The target is a response regulator receiver protein from Desulfobacca acetoxidans, possibly a single domain of it.

Target sequence: MPETIVIIDDEPDLLDLLKLILTEKTDYTILTTTDPKQALDWHREHHADVFISDLRMPQMEGIELLKLVKDLDPDTPFIIMTAFGTIESAVEAMRQGAFDYITKPFRKEQILMTINKAFNQRRKSQARA

Starting minibinder: MLERIAEALREEDELMAEYRRIIRERLAIYRAKGGEAGIKEFIEEVERALADVFDEVREQEKKIERLEREYERLVREGAAQ

Modelled complex:
């Protein structure tokens, strides 16, 4: 089962928690990094099936990452994680082609539901190709 | 009215700090146990520890939404006068 999720956030503890949850609840391959450039390197080597990214990161804004990921593979769903006070930035990311956004903090059911929707969309896009 | 919205957003930031603190503390406990076959128990414990935070965040988000609707109404009413 090679379907892959890449998750980017500048908080390593959140990444560790998400990796534990998703590994327990799914059969997806879960790649986590605090470095958006590392995430792009992974995507260039093997197009990830789903991206999940924080919007505000020191090295690269999440909207910039979104554009680069979509340039490599327009069918890759990109999910935004954002704080409630920055929802306006998430709305702009939706205009730029993000699949969905979720606000932090979130329950595990919210992330699992959003991921399931993203994979359904990805599979539909890949079947048409 | 904008000051009330700003205060509510600061309170939301405090809940985010609590969320991060709880995650850090629970991960530290899990790592100290060597990450043995307790992943399901760990996830359940984290969700239980975060339960109050999730409820408070939901209530805070409702509060912010109400304040934003009230602000928008006042702006429309001022423009109509």
């Amino acid at each position: 089962m090679p379907e892959t999720i890449v998750i980017i956030d500048d908080e390593p503890d959140l990444l560790d928690l998400l990796k534990l949850i998703l590994t327990e609840k799914t059969d997806y391959t879960i790649l986590t990094t605090t470095d958006p450039k590392q995430a792009l390197d992974w995507h260039r080597e093997h197009h990830a099936d789903v991206f999940i990214s924080d919007l505000r990161m020191p090295q690269m804004e999440g909207i910039e990452l979104l554009k680069l990921v979509k340039d490599l593979d327009p069918d890759t769903p990109f999910i935004i994680m954002t704080a409630f006070g920055t929802i306006e930035s998430a709305v702009e990311a939706m205009r730029q082609g993000a699949f969905d956004y979720i606000t932090k903090p979130f329950r595990k059911e919210q992330i699992l539901m959003t991921i399931n929707k993203a994979f359904n969309q990805r599979r539909k896009s890949q079947a048409r190709a | 009215m904008l000051e009330r919205i700003a205060e509510a957003l600061r309170e939301e930031d405090e809940l985010m700090a609590e969320y991060r603190r709880i995650i850090r503390e629970r991960l530290a406990i899990y790592r100290a146990k060597g990450g043995e076959a307790g992943i399901k128990e760990f996830i359940e414990e984290v969700e239980r520890a975060l339960a109050d935070v999730f409820d408070e965040v939901r209530e805070q988000e409702k509060k912010i939404e109400r304040l934003e609707r009230e602000y928008e109404r006042l702006v429309r009413e001022g423009a109509a006068q």

Every structure here, and every gain, loss or tie, is a computed estimate rather than a measurement.

## Round 1

Mutating Tyr19 to Leu and Tyr30 to Leu in the binder's first helix is expected to hurt badly. In the starting design, which serves as the reference, Tyr19 lies against target Leu14 and Pro105, and Tyr30 against target Leu20. The variant cannot be placed reliably on the target. Leucine may be too small to replace one or both rings.

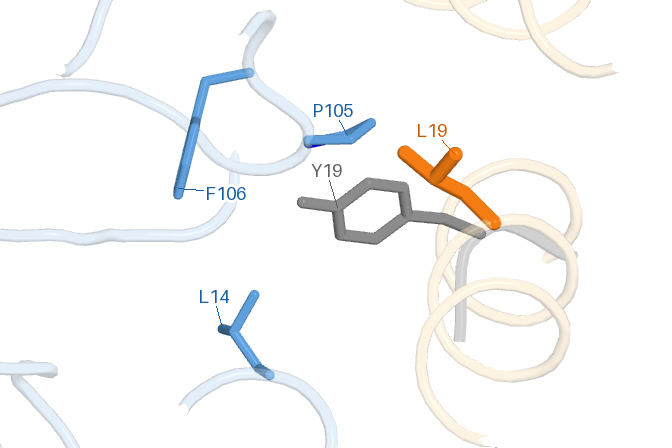
Tyr19 to Leu is overlaid on the earlier pose near target Leu14, Pro105 and Phe106, with the old side chain gray, the new one orange and target residues blue. Each close-up shows one of several predicted models, with close polar atoms joined by dashes; the text goes by what most predictions agree on, which may be fewer bonds.

## Round 2

The calculation strongly disfavors Leu27 to Ser with Asp55 to Glu. Binder Leu27, in the first helix, covers target Asp13 and Asp16, while serine reaches only Asp13. In the second helix, Glu55 loses the salt bridge that Asp55 makes to target Arg107. Binder Glu47 gains bonds to target Lys108, apparently too little to make up for the lost coverage.

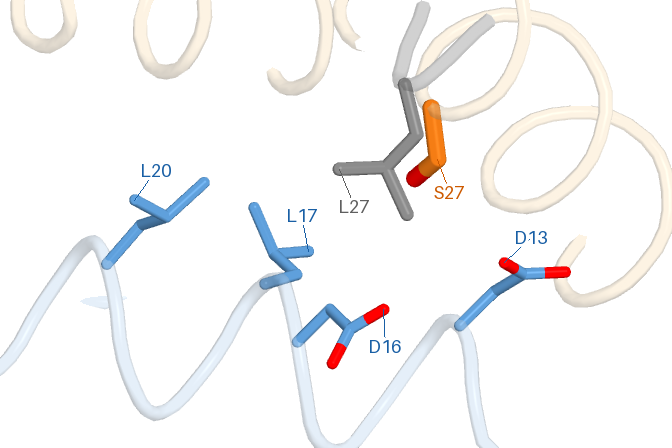
Leu27 to Ser is shown with target Asp13, Asp16, Leu17 and Leu20.

## Round 3

Val57 to Gln and Ile64 to Glu, both in the second helix, make no appreciable predicted difference. Binder Gln57 keeps valine's contact with target Pro105 and adds a hydrogen bond to its backbone, while Glu64 gives up isoleucine's contact with target Phe84. Gains and losses may cancel, and the reference stays.

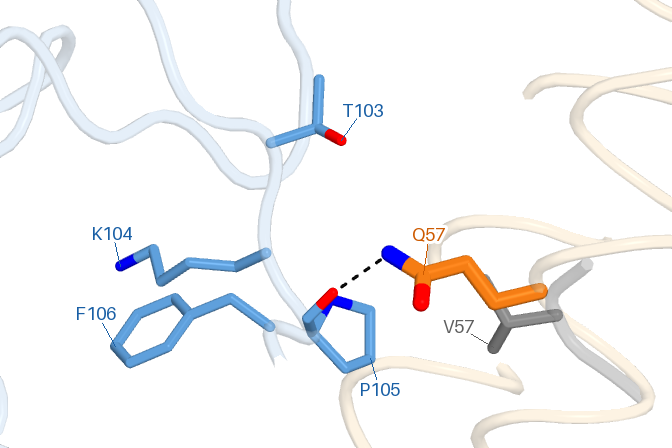
Val57 to Gln is shown with target Thr103, Lys104, Pro105 and Phe106.

## Round 4

Phe42 to Tyr together with Glu61 to Asp is expected to hurt. Binder Phe42, in the second helix, rests on target Leu17 and Leu20, but tyrosine holds neither contact. Binder position 61 touches target Phe84 either way. The likelier culprit is the added hydroxyl, a poor match for two leucines.

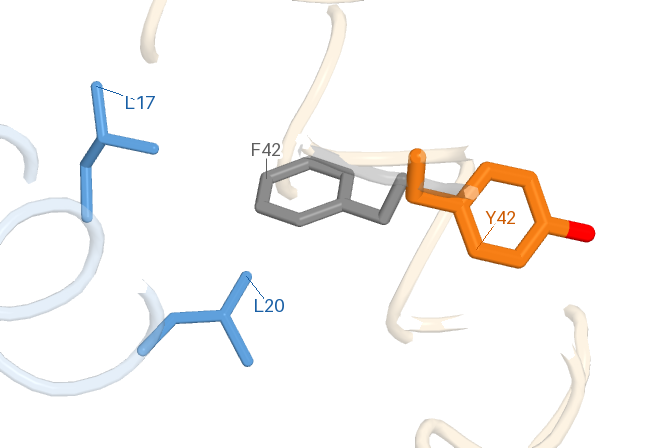
Phe42 to Tyr is shown with target Leu17 and Leu20.

## Round 5

Phe54 to Glu with Glu65 to Asp is disfavored by the calculation. Binder Phe54 spans the target loop of Pro105, Phe106 and Arg107, and glutamate retains only Pro105. Farther along the second helix, position 65 just grazes target Phe84 in both forms. This suggests that the loop prefers a broad nonpolar ring to a charge.

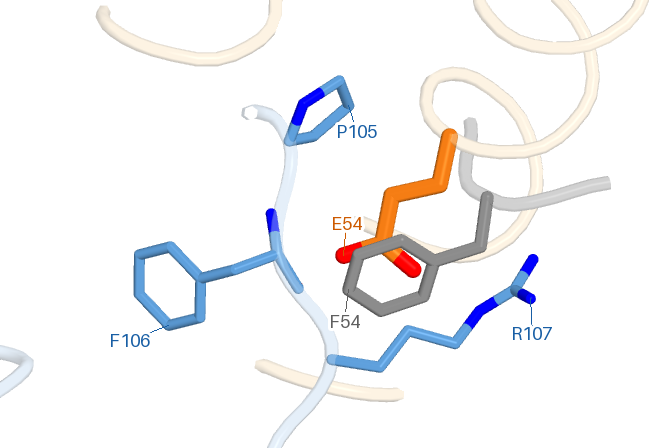
Phe54 to Glu is shown with target Pro105, Phe106 and Arg107.

## Round 6

Changing Tyr19 to Arg and Phe54 to Asn is expected to hurt severely. The two binder rings meet target Pro105 from different helices, with Tyr19 also covering target Leu14. With both replaced by polar side chains, no dependable binding arrangement emerges, plausibly because this patch loses its nonpolar partners.

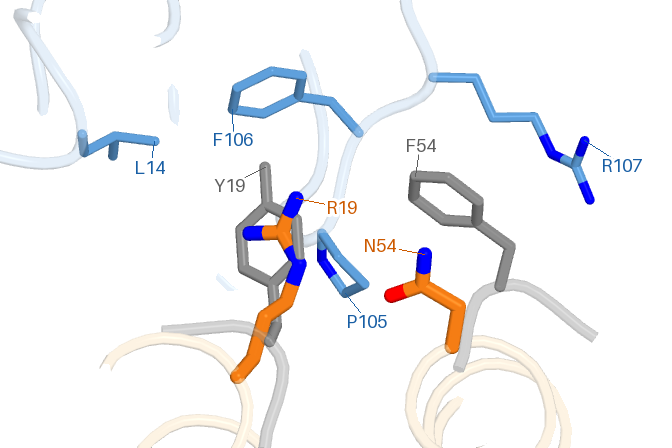
Tyr19 to Arg and Phe54 to Asn are shown with target Leu14, Pro105, Phe106 and Arg107.

## Round 7

The calculation disfavors Arg31 to Val paired with Glu61 to Met. Binder Arg31, late in the first helix, forms salt bridges with target Asp13 and Asp16, and valine engages neither. Met61 keeps the contact with target Phe84, although binder Ile64 loses its own. Leaving the two aspartates without a polar partner at position 31 may be the main cost.

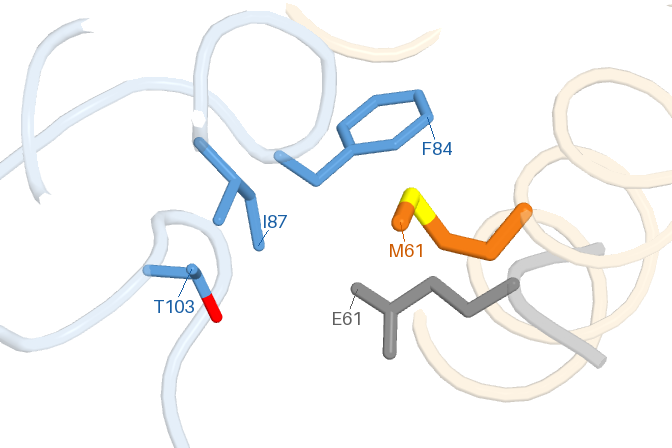
Glu61 to Met is shown with target Phe84, Ile87 and Thr103.

## Round 8

Lys40 to Tyr and Phe42 to Glu, early in the second helix, are strongly disfavored. In the reference, binder Lys40 only brushes target Glu24, whereas Phe42 covers target Leu17 and Leu20. The variant's position on the target is uncertain. A carboxylate facing two leucines is the more obvious liability, though the mutations are not separated.

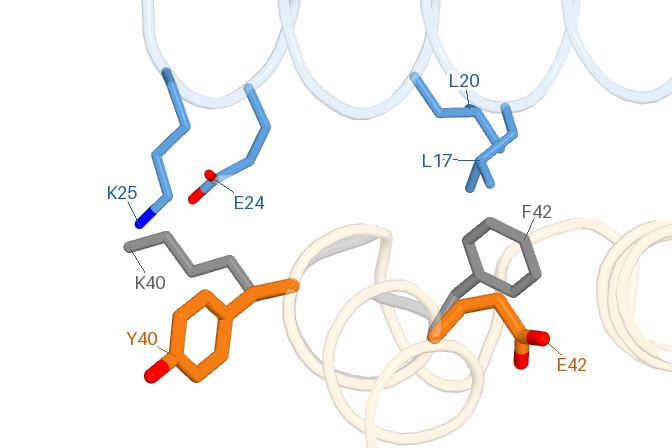
Phe42 to Glu and Lys40 to Tyr are shown with target Leu17, Leu20, Glu24 and Lys25.

## Round 9

Ile39 to Arg with Glu65 to Arg is expected to help. Near the start of the binder's second helix, Ile39 touches only target Glu24. Arginine extends across target Leu20 and Thr23 as well and forms a salt bridge with Glu24, using both its hydrocarbon stem and its charged tip. Binder position 65 still only skims target Phe84, so the contacts point to Arg39 without isolating it. Both mutations enter the reference.

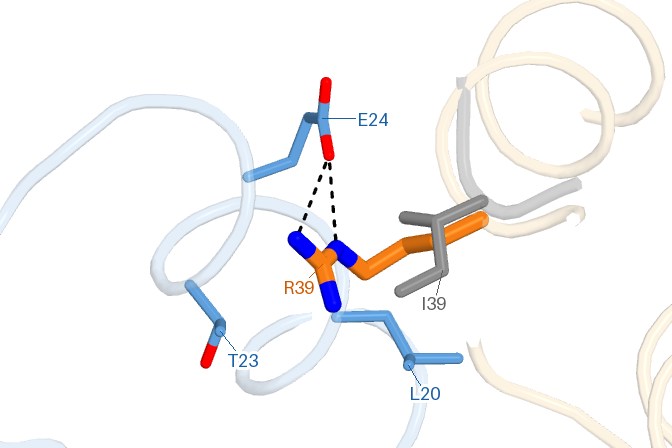
Ile39 to Arg is shown with target Leu20, Thr23 and Glu24.

## Round 10

Met16 to Gly plus Phe42 to His is expected to hurt greatly. Binder Met16, in the first helix, lies on target Lys104 and Pro105; glycine loses both and generally destabilizes helices. Binder His42 leaves target Leu17 and hardly reaches Leu20, suggesting again that a more polar ring cannot replace phenylalanine.

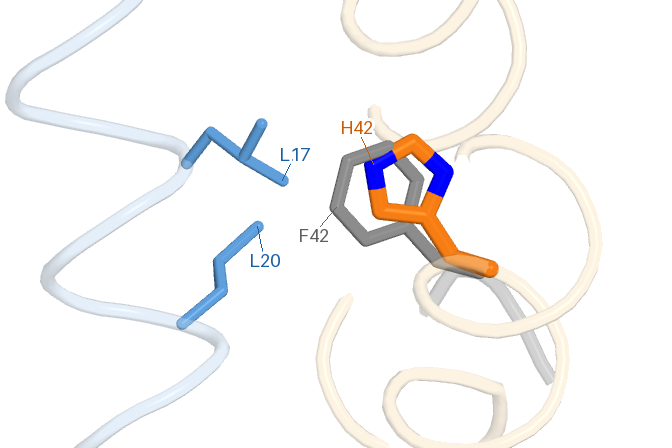
Phe42 to His is shown with target Leu17 and Leu20.

## Round 11

Tyr30 to Ile combined with Arg39 to Gly is disfavored. Binder Ile30 no longer reaches target Leu20. Gly39 loses arginine's contacts with target Leu20 and Thr23 and its salt bridge, keeping just a faint touch on target Glu24. Leu20 thus loses two partners at once, a plausible reason for the decline.

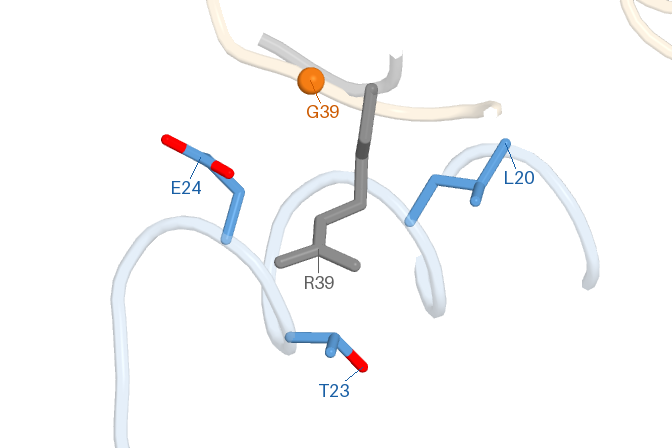
Arg39 to Gly is shown with target Leu20, Thr23 and Glu24.

## Round 12

The calculation favors Val57 to Ala with Glu68 to Arg, both in the second helix. Binder Ala57 still meets target Pro105, now joined by binder Val53. Glu68 has no lasting target contact, but arginine donates a hydrogen bond to the backbone of target Gly85, and binder Glu12 gains backbone hydrogen bonds to target Phe84 and Gly85. A closer fit along these loops may explain the gain, though neither mutation can be credited alone. Both join the reference.

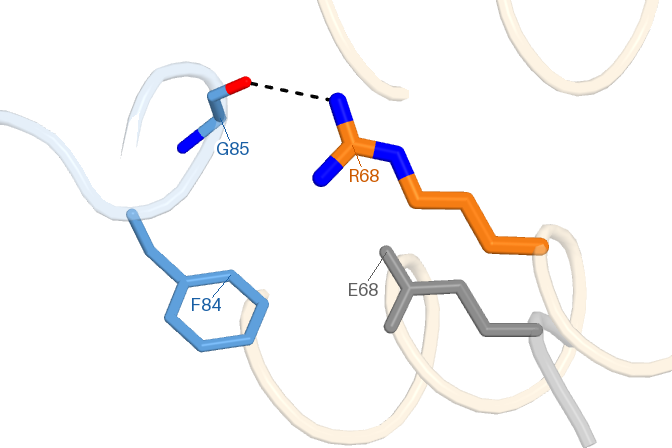
Glu68 to Arg is shown with target Phe84 and Gly85.

## Round 13

Ala6 to Arg and Glu7 to Arg are computed to be neutral. These positions, early in the binder's first helix, make no persistent target contact before or after, so the added positive charge has no evident partner. The reference is unchanged.

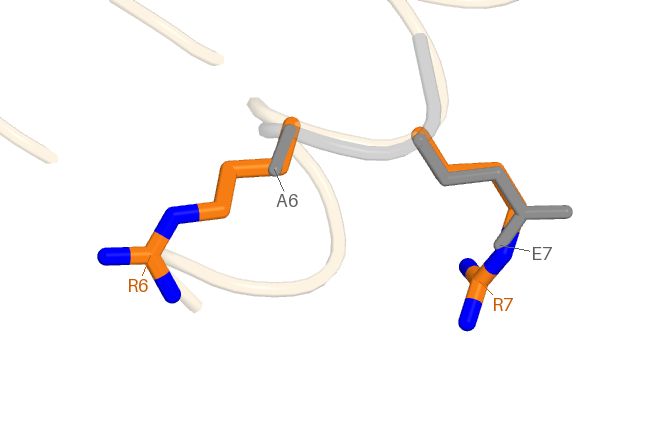
Ala6 to Arg and Glu7 to Arg are shown, with no target residue near enough to draw.

## Round 14

Arg24 to His alongside Arg39 to Tyr is expected to hurt. In the binder's first helix, His24 trades a salt bridge with target Asp13 for a hydrogen bond. Binder Tyr39 still touches target Glu24 but loses the salt bridge and the contact with target Leu20. Binder Arg68 gains a salt bridge to target Glu88, which seemingly cannot offset these losses.

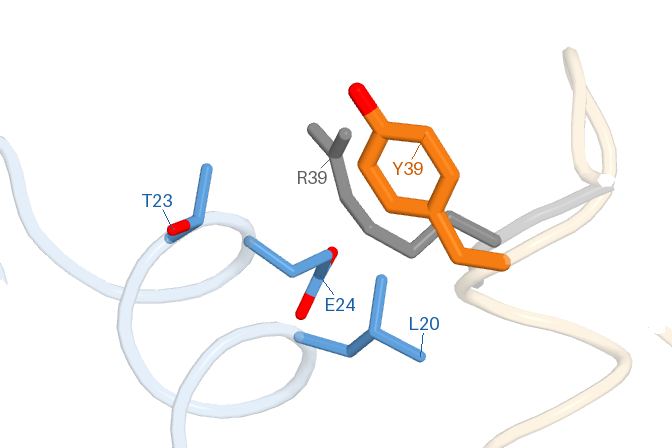
Arg39 to Tyr is shown with target Leu20, Thr23 and Glu24.

## Round 15

With Glu7 to Arg and Arg26 to Lys, the prediction is essentially unchanged. Neither of these first-helix positions engages the target in either form. Binder Val46 regains a contact with target Leu17 to no evident benefit, and the reference stands.

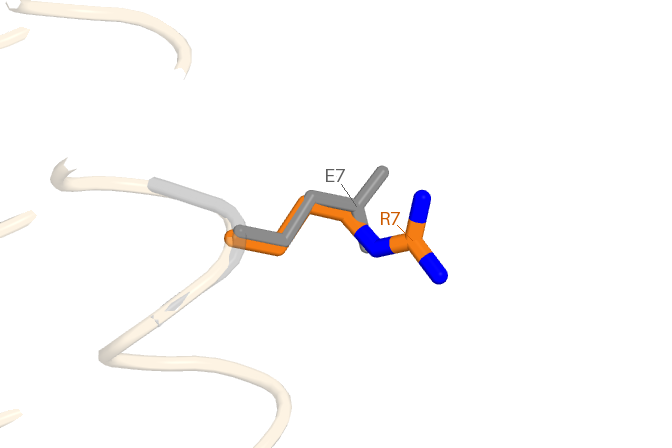
Glu7 to Arg is shown, with no target residue within drawing range.

## Round 16

Arg31 to His with Arg39 to Leu is expected neither to help nor to hurt. Binder His31 replaces the salt bridges to target Asp13 and Asp16 with a hydrogen bond to Asp16. Binder Leu39 loses its salt bridge but still lies against target Leu20 and Glu24. Since glycine and tyrosine both lose Leu20 in disfavored variants, that contact may matter more than charge at position 39. The reference is kept.

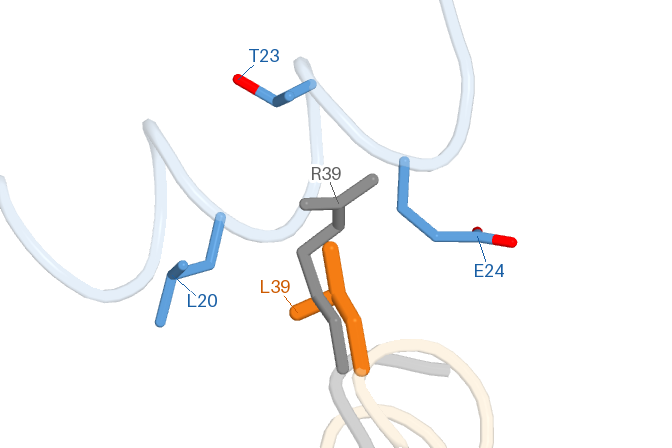
Arg39 to Leu is shown with target Leu20, Thr23 and Glu24.

## Round 17

The calculation finds little difference for Arg20 to Phe with Asp55 to Glu. In the binder's first helix, Phe20 gives up the salt bridge to target Glu11 but still touches it and also reaches target Leu14, perhaps an even trade. Binder Glu55 again loses target Arg107. That this is tolerated here suggests Leu27 to Ser is the larger problem in round 2. Neither mutation is kept.

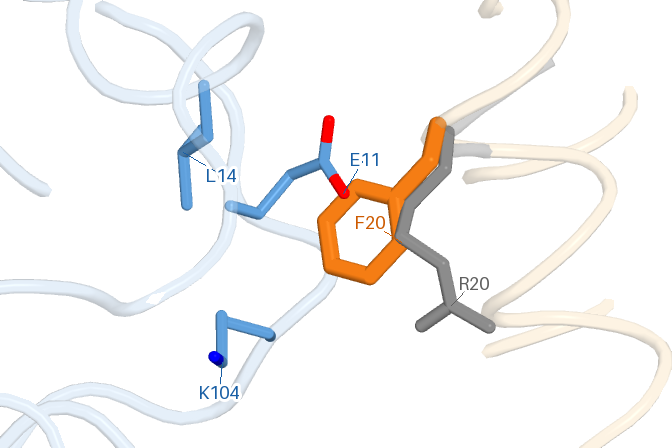
Arg20 to Phe is shown with target Glu11, Leu14 and Lys104.

## The final design

The best design overall comes from round 12 and carries Ile39 to Arg, Val57 to Ala, Glu65 to Arg and Glu68 to Arg. The calculation strongly favors it over the start and models its interface with confidence.

Final sequence: MLERIAEALREEDELMAEYRRIIRERLAIYRAKGGEAGRKEFIEEVERALADVFDEAREQEKKIRRLRREYERLVREGAAQ

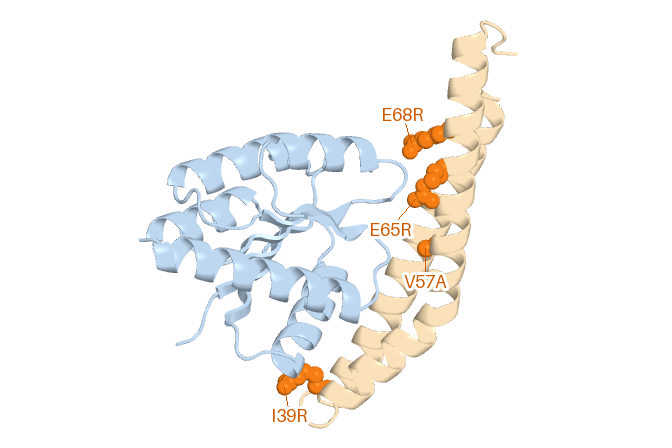
The final complex has the target in pale blue, the binder in pale orange and the side chains that differ from the start as orange spheres.

## What the target wants

The predictions favor nonpolar cover over two target patches, although paired mutations leave individual contributions uncertain. Target Leu17 and Leu20 suit phenylalanine at binder position 42, with Tyr30 and a long or aliphatic side chain at 39 (arginine or leucine) also reaching Leu20. Target Leu14 and the loop from Lys104 to Arg107 suit binder Met16, Tyr19 and Phe54, while position 57 can be as small as alanine.

Around these patches, the predictions favor binder Leu27 over target Asp13 and Asp16, with Arg24 and a hydrogen-bond donor at 31 as polar partners. Backbone hydrogen bonds from binder Glu12 and Arg68 to the target's Phe84–Gly85 loop accompany a computed gain. The salt bridges at binder positions 20, 31, 39 and 55 appear replaceable.

The changes to avoid are shrinking the binder's aromatic side chains or making them more polar, and cutting Met16, Leu27 or Arg39 down to glycine or serine. Adding positive charge away from the interface brings no predicted benefit.